The target was the transcription regulator PadR N-terminal domain-containing protein from Lactobacillaceae.

Target sequence: MKQAPLLKGALEGCVLAIISEQDFYGYQLIQQLHQSDLKSINGGTLYPLLAKLEKNGALTSYIAPSPDGPDRKYFHLTPTGFEQLTDFKKHWFDFSKQTTEILRRFTK

Starting minibinder sequence: GPTRADRRRFRRYLREAEAEFEQAARENPGDDDAIAAGVAELFNKYDPLVEGTVFEPAFHDFMDNLYWRVTQ

The two are predicted to dock like this:
Amino acid sequence: MKQAPLLKGALEGCVLAIISEQDFYGYQLIQQLHQSDLKSINGGTLYPLLAKLEKNGALTSYIAPSPDGPDRKYFHLTPTGFEQLTDFKKHWFDFSKQTTEILRRFTK
Amino acid sequence: GPTRADRRRFRRYLREAEAEFEQAARENPGDDDAIAAGVAELFNKYDPLVEGTVFEPAFHDFMDNLYWRVTQ
């Protein structure tokens, strides 16, 4: 089954939103996404996305010890990333409202 | 706990994933997009086999280490 285009477009904003609350490493982010029922997302989708967001300046990373495992690469949201998150939130909330209205009016 | 057969199966998954990933990296030196695609294929292949088992955290630790070590 092919991944839904809607999820692909929204996943970046979801990741930025999660990291805006605190720094996380990759598996912690996967767990956060799964807690919000985005259970189809795994490291194969997430890790390349994190690398792209860092390369584009929305995130920075650092290596630090984890409580019960190897050192991990943690991600931190930059000011550029906060700006991107803010823009995403505005546009997504508008888009979601508009599409929900259409779906309710024109489908049973 | 997991059986000896479960542990042997999990160790086999790790060896196969690492070998497949290292081959992709060797075939595409310095090509970050191709390496990322290879990692995505490995996650798609193996996540369903470990999801919900006691091996799931260990698999993710392994893949995280492998990905960042190679793409560094």

All structures and binding outcomes described here were predicted by computation, and none was measured in an experiment.

The first mutant was Ala40Ser + Pro57Tyr. Binder Ala40, in helix 2, rested against target Gly44, while Pro57, in helix 3, grazed target Tyr27. The pair scored below the starting design. No reliable complex emerged, so neither swap could be singled out.

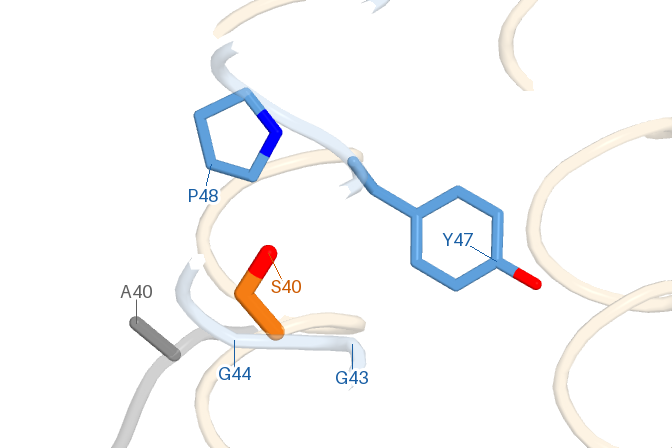
Ala40Ser is shown near target Gly44 and Pro48, with the old side chain gray, the new one orange and target residues blue. Dashes in these pictures mark polar contacts in a single prediction; the text counts only contacts that most of the models share.

Val39Glu + Glu56Met altered two marginal contacts, those of Val39 (helix 2) with target Gly44 and of Glu56 (helix 3) with target Tyr27. The combination was predicted to diminish binding. Its placement was uncertain, although a charge at position 39 may have been costly to bury.

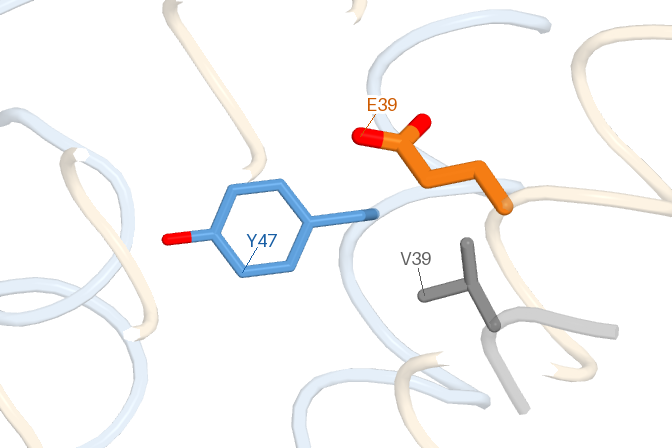
Val39Glu is shown beside target Tyr47.

Arg9Gln + Trp68Val replaced a helix 1 arginine without any lasting target contact and a helix 3 tryptophan lying against target Tyr47, Lys73 and Phe75. This mutant scored below the start. It could not be positioned with confidence, perhaps because a broad contact surface had gone.

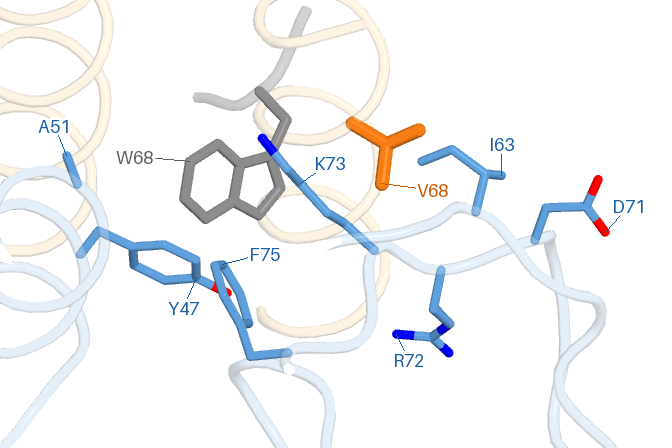
Trp68Val is shown with target residues including Tyr47, Lys73 and Phe75.

In Ala40Leu + Asp64Asn, the alanine facing target Gly44 was enlarged, and a helix 3 aspartate that touched and hydrogen-bonded to target Tyr47 was neutralized. The swaps were predicted to be damaging. Without a dependable structure, crowding and loss of charge both remained possible causes.

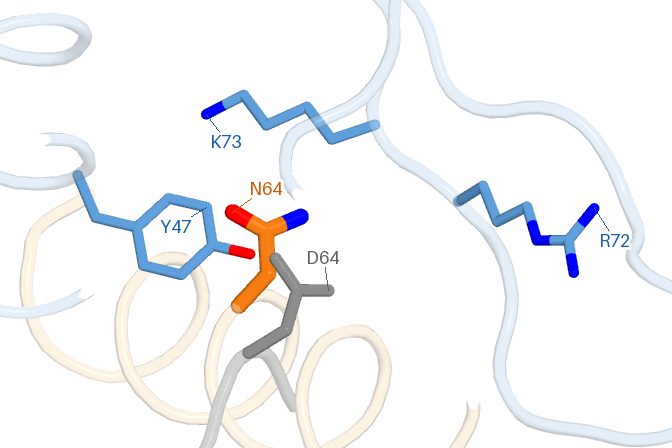
Asp64Asn is shown near target Tyr47, Arg72 and Lys73.

Phe43Lys exchanged a helix 2 ring that sat against target Asn42, Gly43 and Tyr47. It scored far below the starting design. No trustworthy arrangement was obtained, but a flexible, charged lysine was probably a poor substitute for a flat, nonpolar surface over glycine and tyrosine.

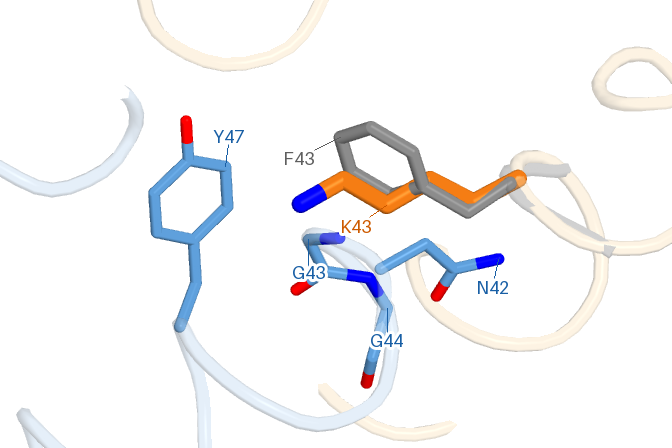
Phe43Lys is overlaid on the earlier design's pose, beside target Asn42, Gly43, Gly44 and Tyr47.

Trp68Val was then made alone, removing the ring that met target Tyr47, Lys73 and Phe75. It was predicted to diminish binding, and the start remained the current lead. The complex was poorly defined, yet the result showed that valine carried a penalty without Arg9Gln.

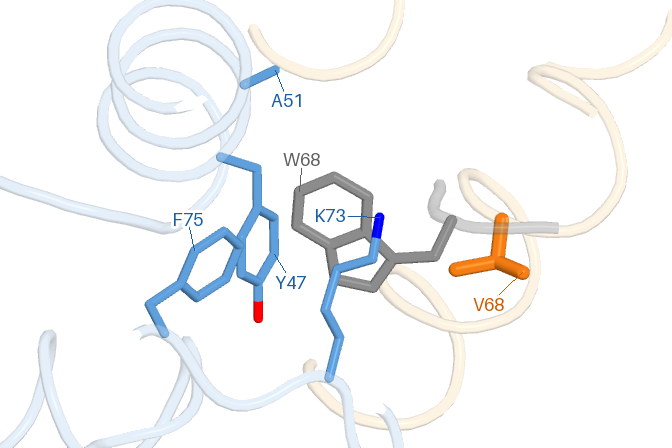
Trp68Val is overlaid on the earlier design's pose, near target Tyr47, Lys73 and Phe75.

Pro57Leu + Trp68Thr changed the same tryptophan together with the proline that skimmed target Tyr27. The mutant scored above the start and became the current lead. Leu57 still only brushed Tyr27, whereas Thr68 lay against target Arg72 and Lys73 and hydrogen-bonded to the Lys73 backbone. Elsewhere, binder Val39 reached target Tyr47, binder Asp64 met target Gly26, and binder Asp61 gained a backbone hydrogen bond to target Arg72, while binder Asn44 lost its bond to target Asn42. Threonine resembles valine in size, so its hydroxyl may have mattered, although the swap was not tested alone.

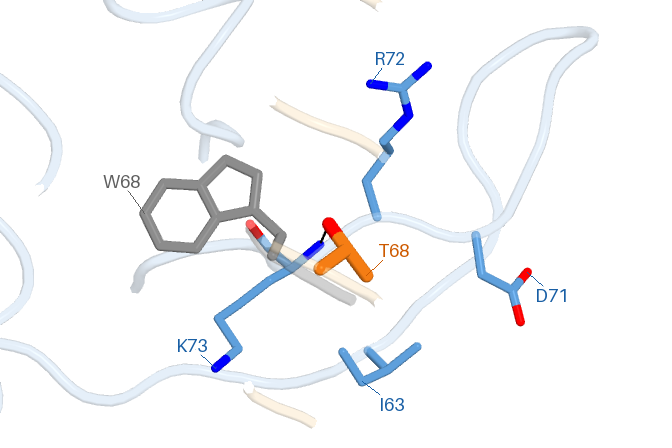
Trp68Thr is shown near target Arg72 and Lys73, with the old binder overlaid on the new pose.

Asp64Leu replaced a residue that now hydrogen-bonded to target Tyr47 and the backbone of target Gly26 and Tyr27, and formed a salt bridge with target Arg72. The swap was predicted to be damaging. The binder shifted, setting Leu64 against target Tyr47 and Phe75. Binder Asn44 and Glu56 gained hydrogen bonds, but the losses included the salt bridge from binder Asp33 to target Lys55. In this background, the new packing apparently did not repay the polar contacts surrendered.

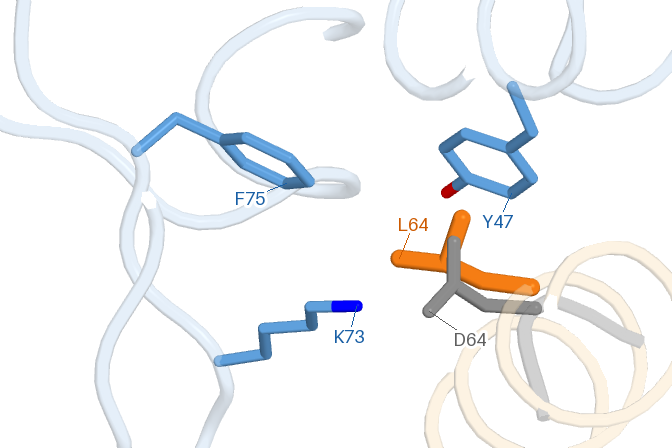
Asp64Leu is shown near target Tyr47, Lys73 and Phe75, with the old binder overlaid on the new pose.

Tyr67Trp + Thr71Val modified the end of helix 3, where Tyr67 leaned on target Tyr47 and Thr71 hydrogen-bonded to target Lys73. It scored below the current lead. Trp67 kept the same partner, while Val71 scarcely reached Lys73, which suggested that the lost hydrogen bonding was the cost.

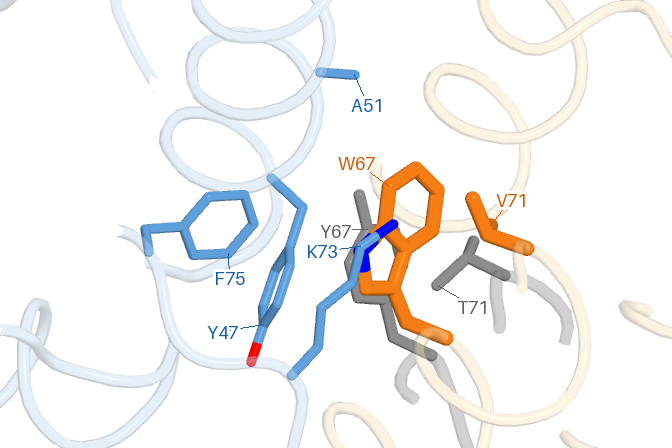
Tyr67Trp + Thr71Val is shown with target Tyr47, Ala51, Lys73 and Phe75.

Asn65Leu concerned a helix 3 residue in faint contact with target Pro70, Asp71 and Arg72. It was predicted to boost binding greatly and was carried forward. Leu65 settled against Pro70 and Arg72, where the proline ring and the arginine's hydrocarbon stem probably suited a nonpolar neighbor better than an amide.

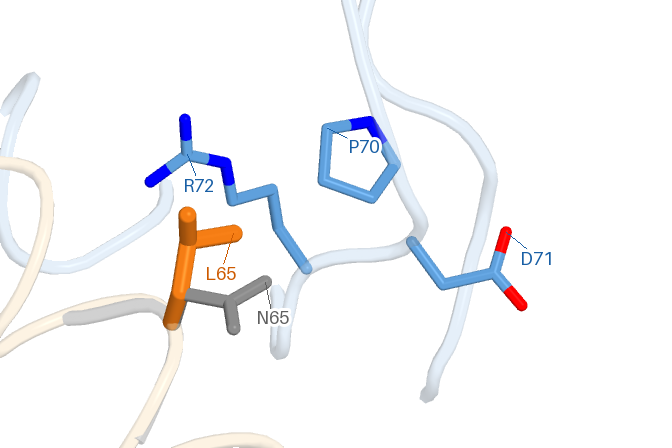
Asn65Leu is shown beside target Pro70, Asp71 and Arg72.

Val39Phe enlarged a side chain that by now touched target Tyr47. Predicted to be advantageous, it joined the current lead. Phe39 retained that partner and presumably covered more of its ring, although binder Asp61 lost its backbone hydrogen bond to target Arg72.

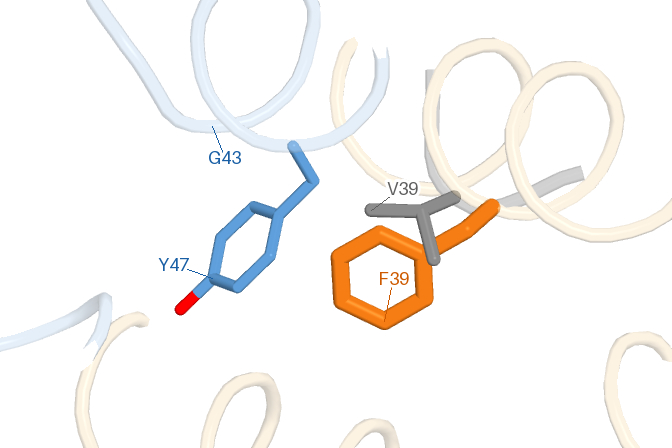
Val39Phe is shown with target Gly43 and Tyr47.

Asp61Phe replaced a helix 3 aspartate that contacted target Tyr27 and formed a salt bridge with target Arg72. The mutant scored far below the current lead. Phe61 touched target Tyr27, Asp68, Pro70 and Arg72 and made a backbone hydrogen bond to that arginine, but the wider contact seemingly could not replace the charge pairing.

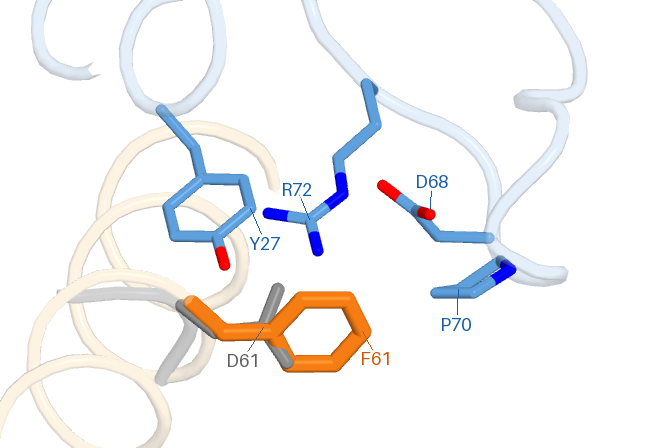
Asp61Phe is shown among target Tyr27, Asp68, Pro70 and Arg72.

Phe39Met + Leu65Asn changed the ring against target Tyr47 and the leucine against target Pro70 and Arg72. Together the swaps were predicted to diminish binding. Met39 still met Tyr47, but Asn65 made only glancing contact with target Pro70, Asp71 and Arg72. Given the earlier single swap at position 65, losing leucine probably contributed.

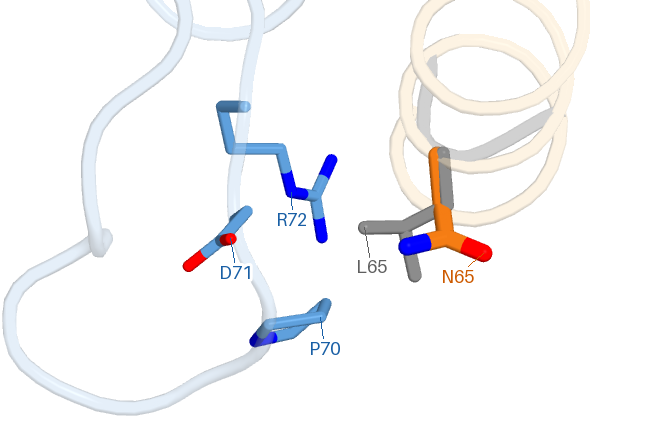
Leu65Asn is shown beside target Pro70, Asp71 and Arg72.

Ala40Met lengthened a side chain then lying against target Gly44 and Pro48. It was predicted to be severely damaging. Met40 had the same partners, so the contacts offered no explanation, although the space may have been too tight for a long side chain.

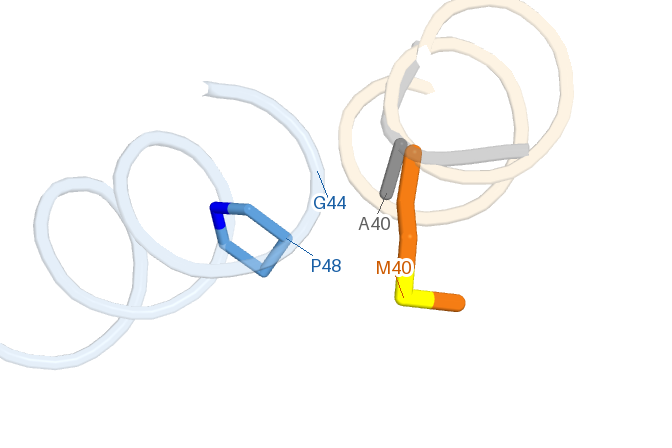
Ala40Met is shown with target Gly44 and Pro48.

Leu57Pro + Asp64Leu replaced a leucine that grazed target Tyr27 and Gln31 and the aspartate bonded to target Gly26, Tyr27, Tyr47 and Arg72. This mutant scored above the current lead and took its place. The binder shifted, bringing Pro57 onto Tyr27 and Leu64 onto target Tyr47, Lys73 and Phe75. Binder Asp32 took over the salt bridge to target Lys55 from Asp33, and binder Ala36 and Phe39 gained contact with target Pro48 and Gly44, respectively. Because Asp64Leu had been unfavorable earlier, its effect probably depended on its neighbors: Pro57, or the Phe39 and Leu65 acquired since, may have supported the shifted arrangement.

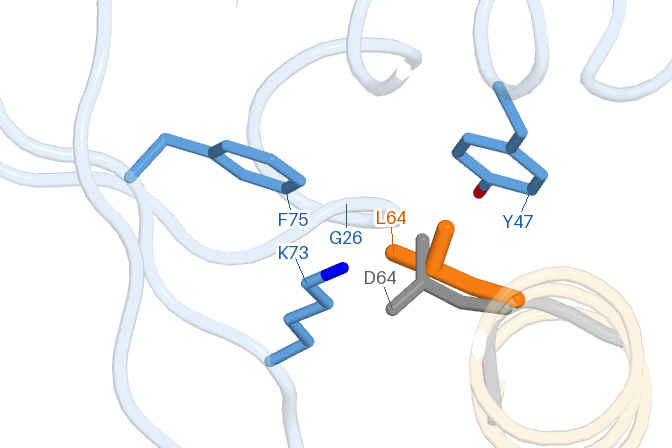
Asp64Leu is shown near target Gly26, Tyr47, Lys73 and Phe75, with the old binder overlaid on the new pose.

Asp32Pro + Tyr67Arg altered the helix 2 partner of target Lys55 and a tyrosine now resting on target Pro48 and Ala51. The pair was predicted to diminish binding sharply. Pro32 made no persistent contact, Arg67 kept only Pro48, and binder Phe43 parted from target Asn42. The broken salt bridge or the charge placed on a nonpolar patch could each have contributed.

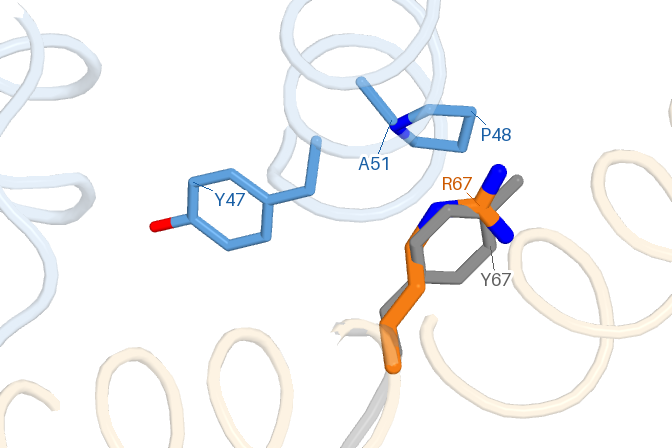
Tyr67Arg is shown with target Tyr47, Pro48 and Ala51.

Asp47Ala + Thr68Val changed a helix 2 aspartate that hardly reached target Asn42 and the threonine hydrogen-bonded to target Lys73. The swaps were predicted to be tolerated, scoring about level with the current lead, which was retained. Ala47 had no stable contact, Val68 touched Lys73 without the hydrogen bond, and binder Asp32 lost its salt bridge. Neither polar interaction therefore appeared essential in this background.

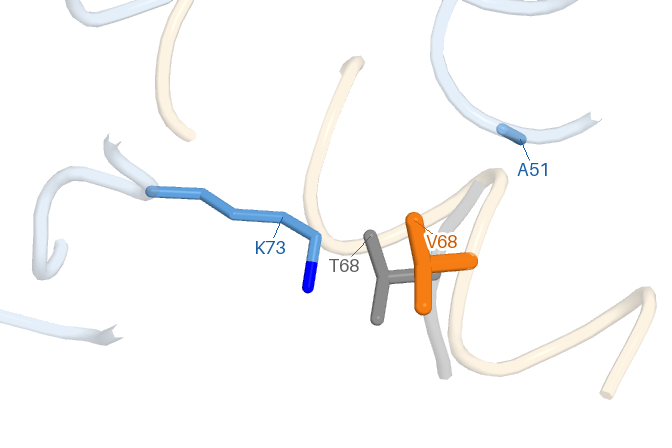
Thr68Val is shown beside target Ala51 and Lys73.

The best design overall was Val39Phe + Asp64Leu + Asn65Leu + Trp68Thr, with position 57 returned to proline. It scored far above the start, and its interface was predicted with confidence.

Final sequence: GPTRADRRRFRRYLREAEAEFEQAARENPGDDDAIAAGFAELFNKYDPLVEGTVFEPAFHDFMLLLYTRVTQ

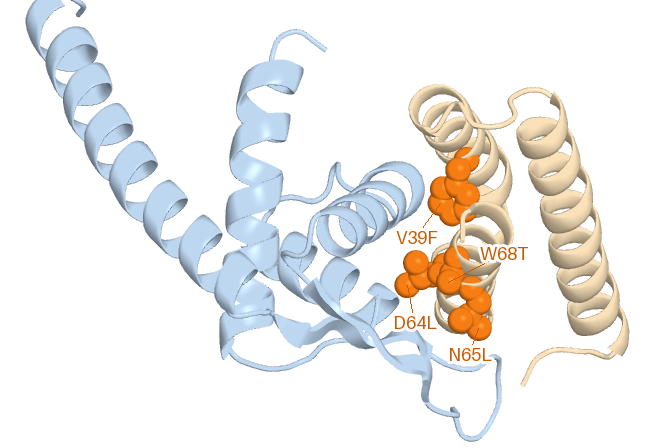
The final complex is shown with the target pale blue, the binder pale orange and side chains differing from the start as orange spheres.

Overall, the predictions favored a binder whose helices 2 and 3 surrounded target Tyr47 with largely nonpolar side chains. On helix 2, this meant aromatic rings at positions 39 and 43, with a small alanine at 40 facing target Gly44. On helix 3, it meant leucine at 65 beside the target's Pro70 and Asp71 loop, and aspartate at 61 paired with target Arg72. Binder Tyr67 covered target Pro48 and Ala51, and binder His60, which was never varied, hydrogen-bonded to target Tyr47. Leucine at 64 was favored only in the company of Pro57, Phe39 and Leu65. Threonine suited position 68, where valine was unfavorable at the start but tolerated in the later interface.

The predictions argued most clearly against lysine at 43, methionine at 40 and phenylalanine at 61. Paired swaps suggested, less firmly, avoiding charge at 39 and 67 and preserving the hydrogen bonding between binder Thr71 and target Lys73.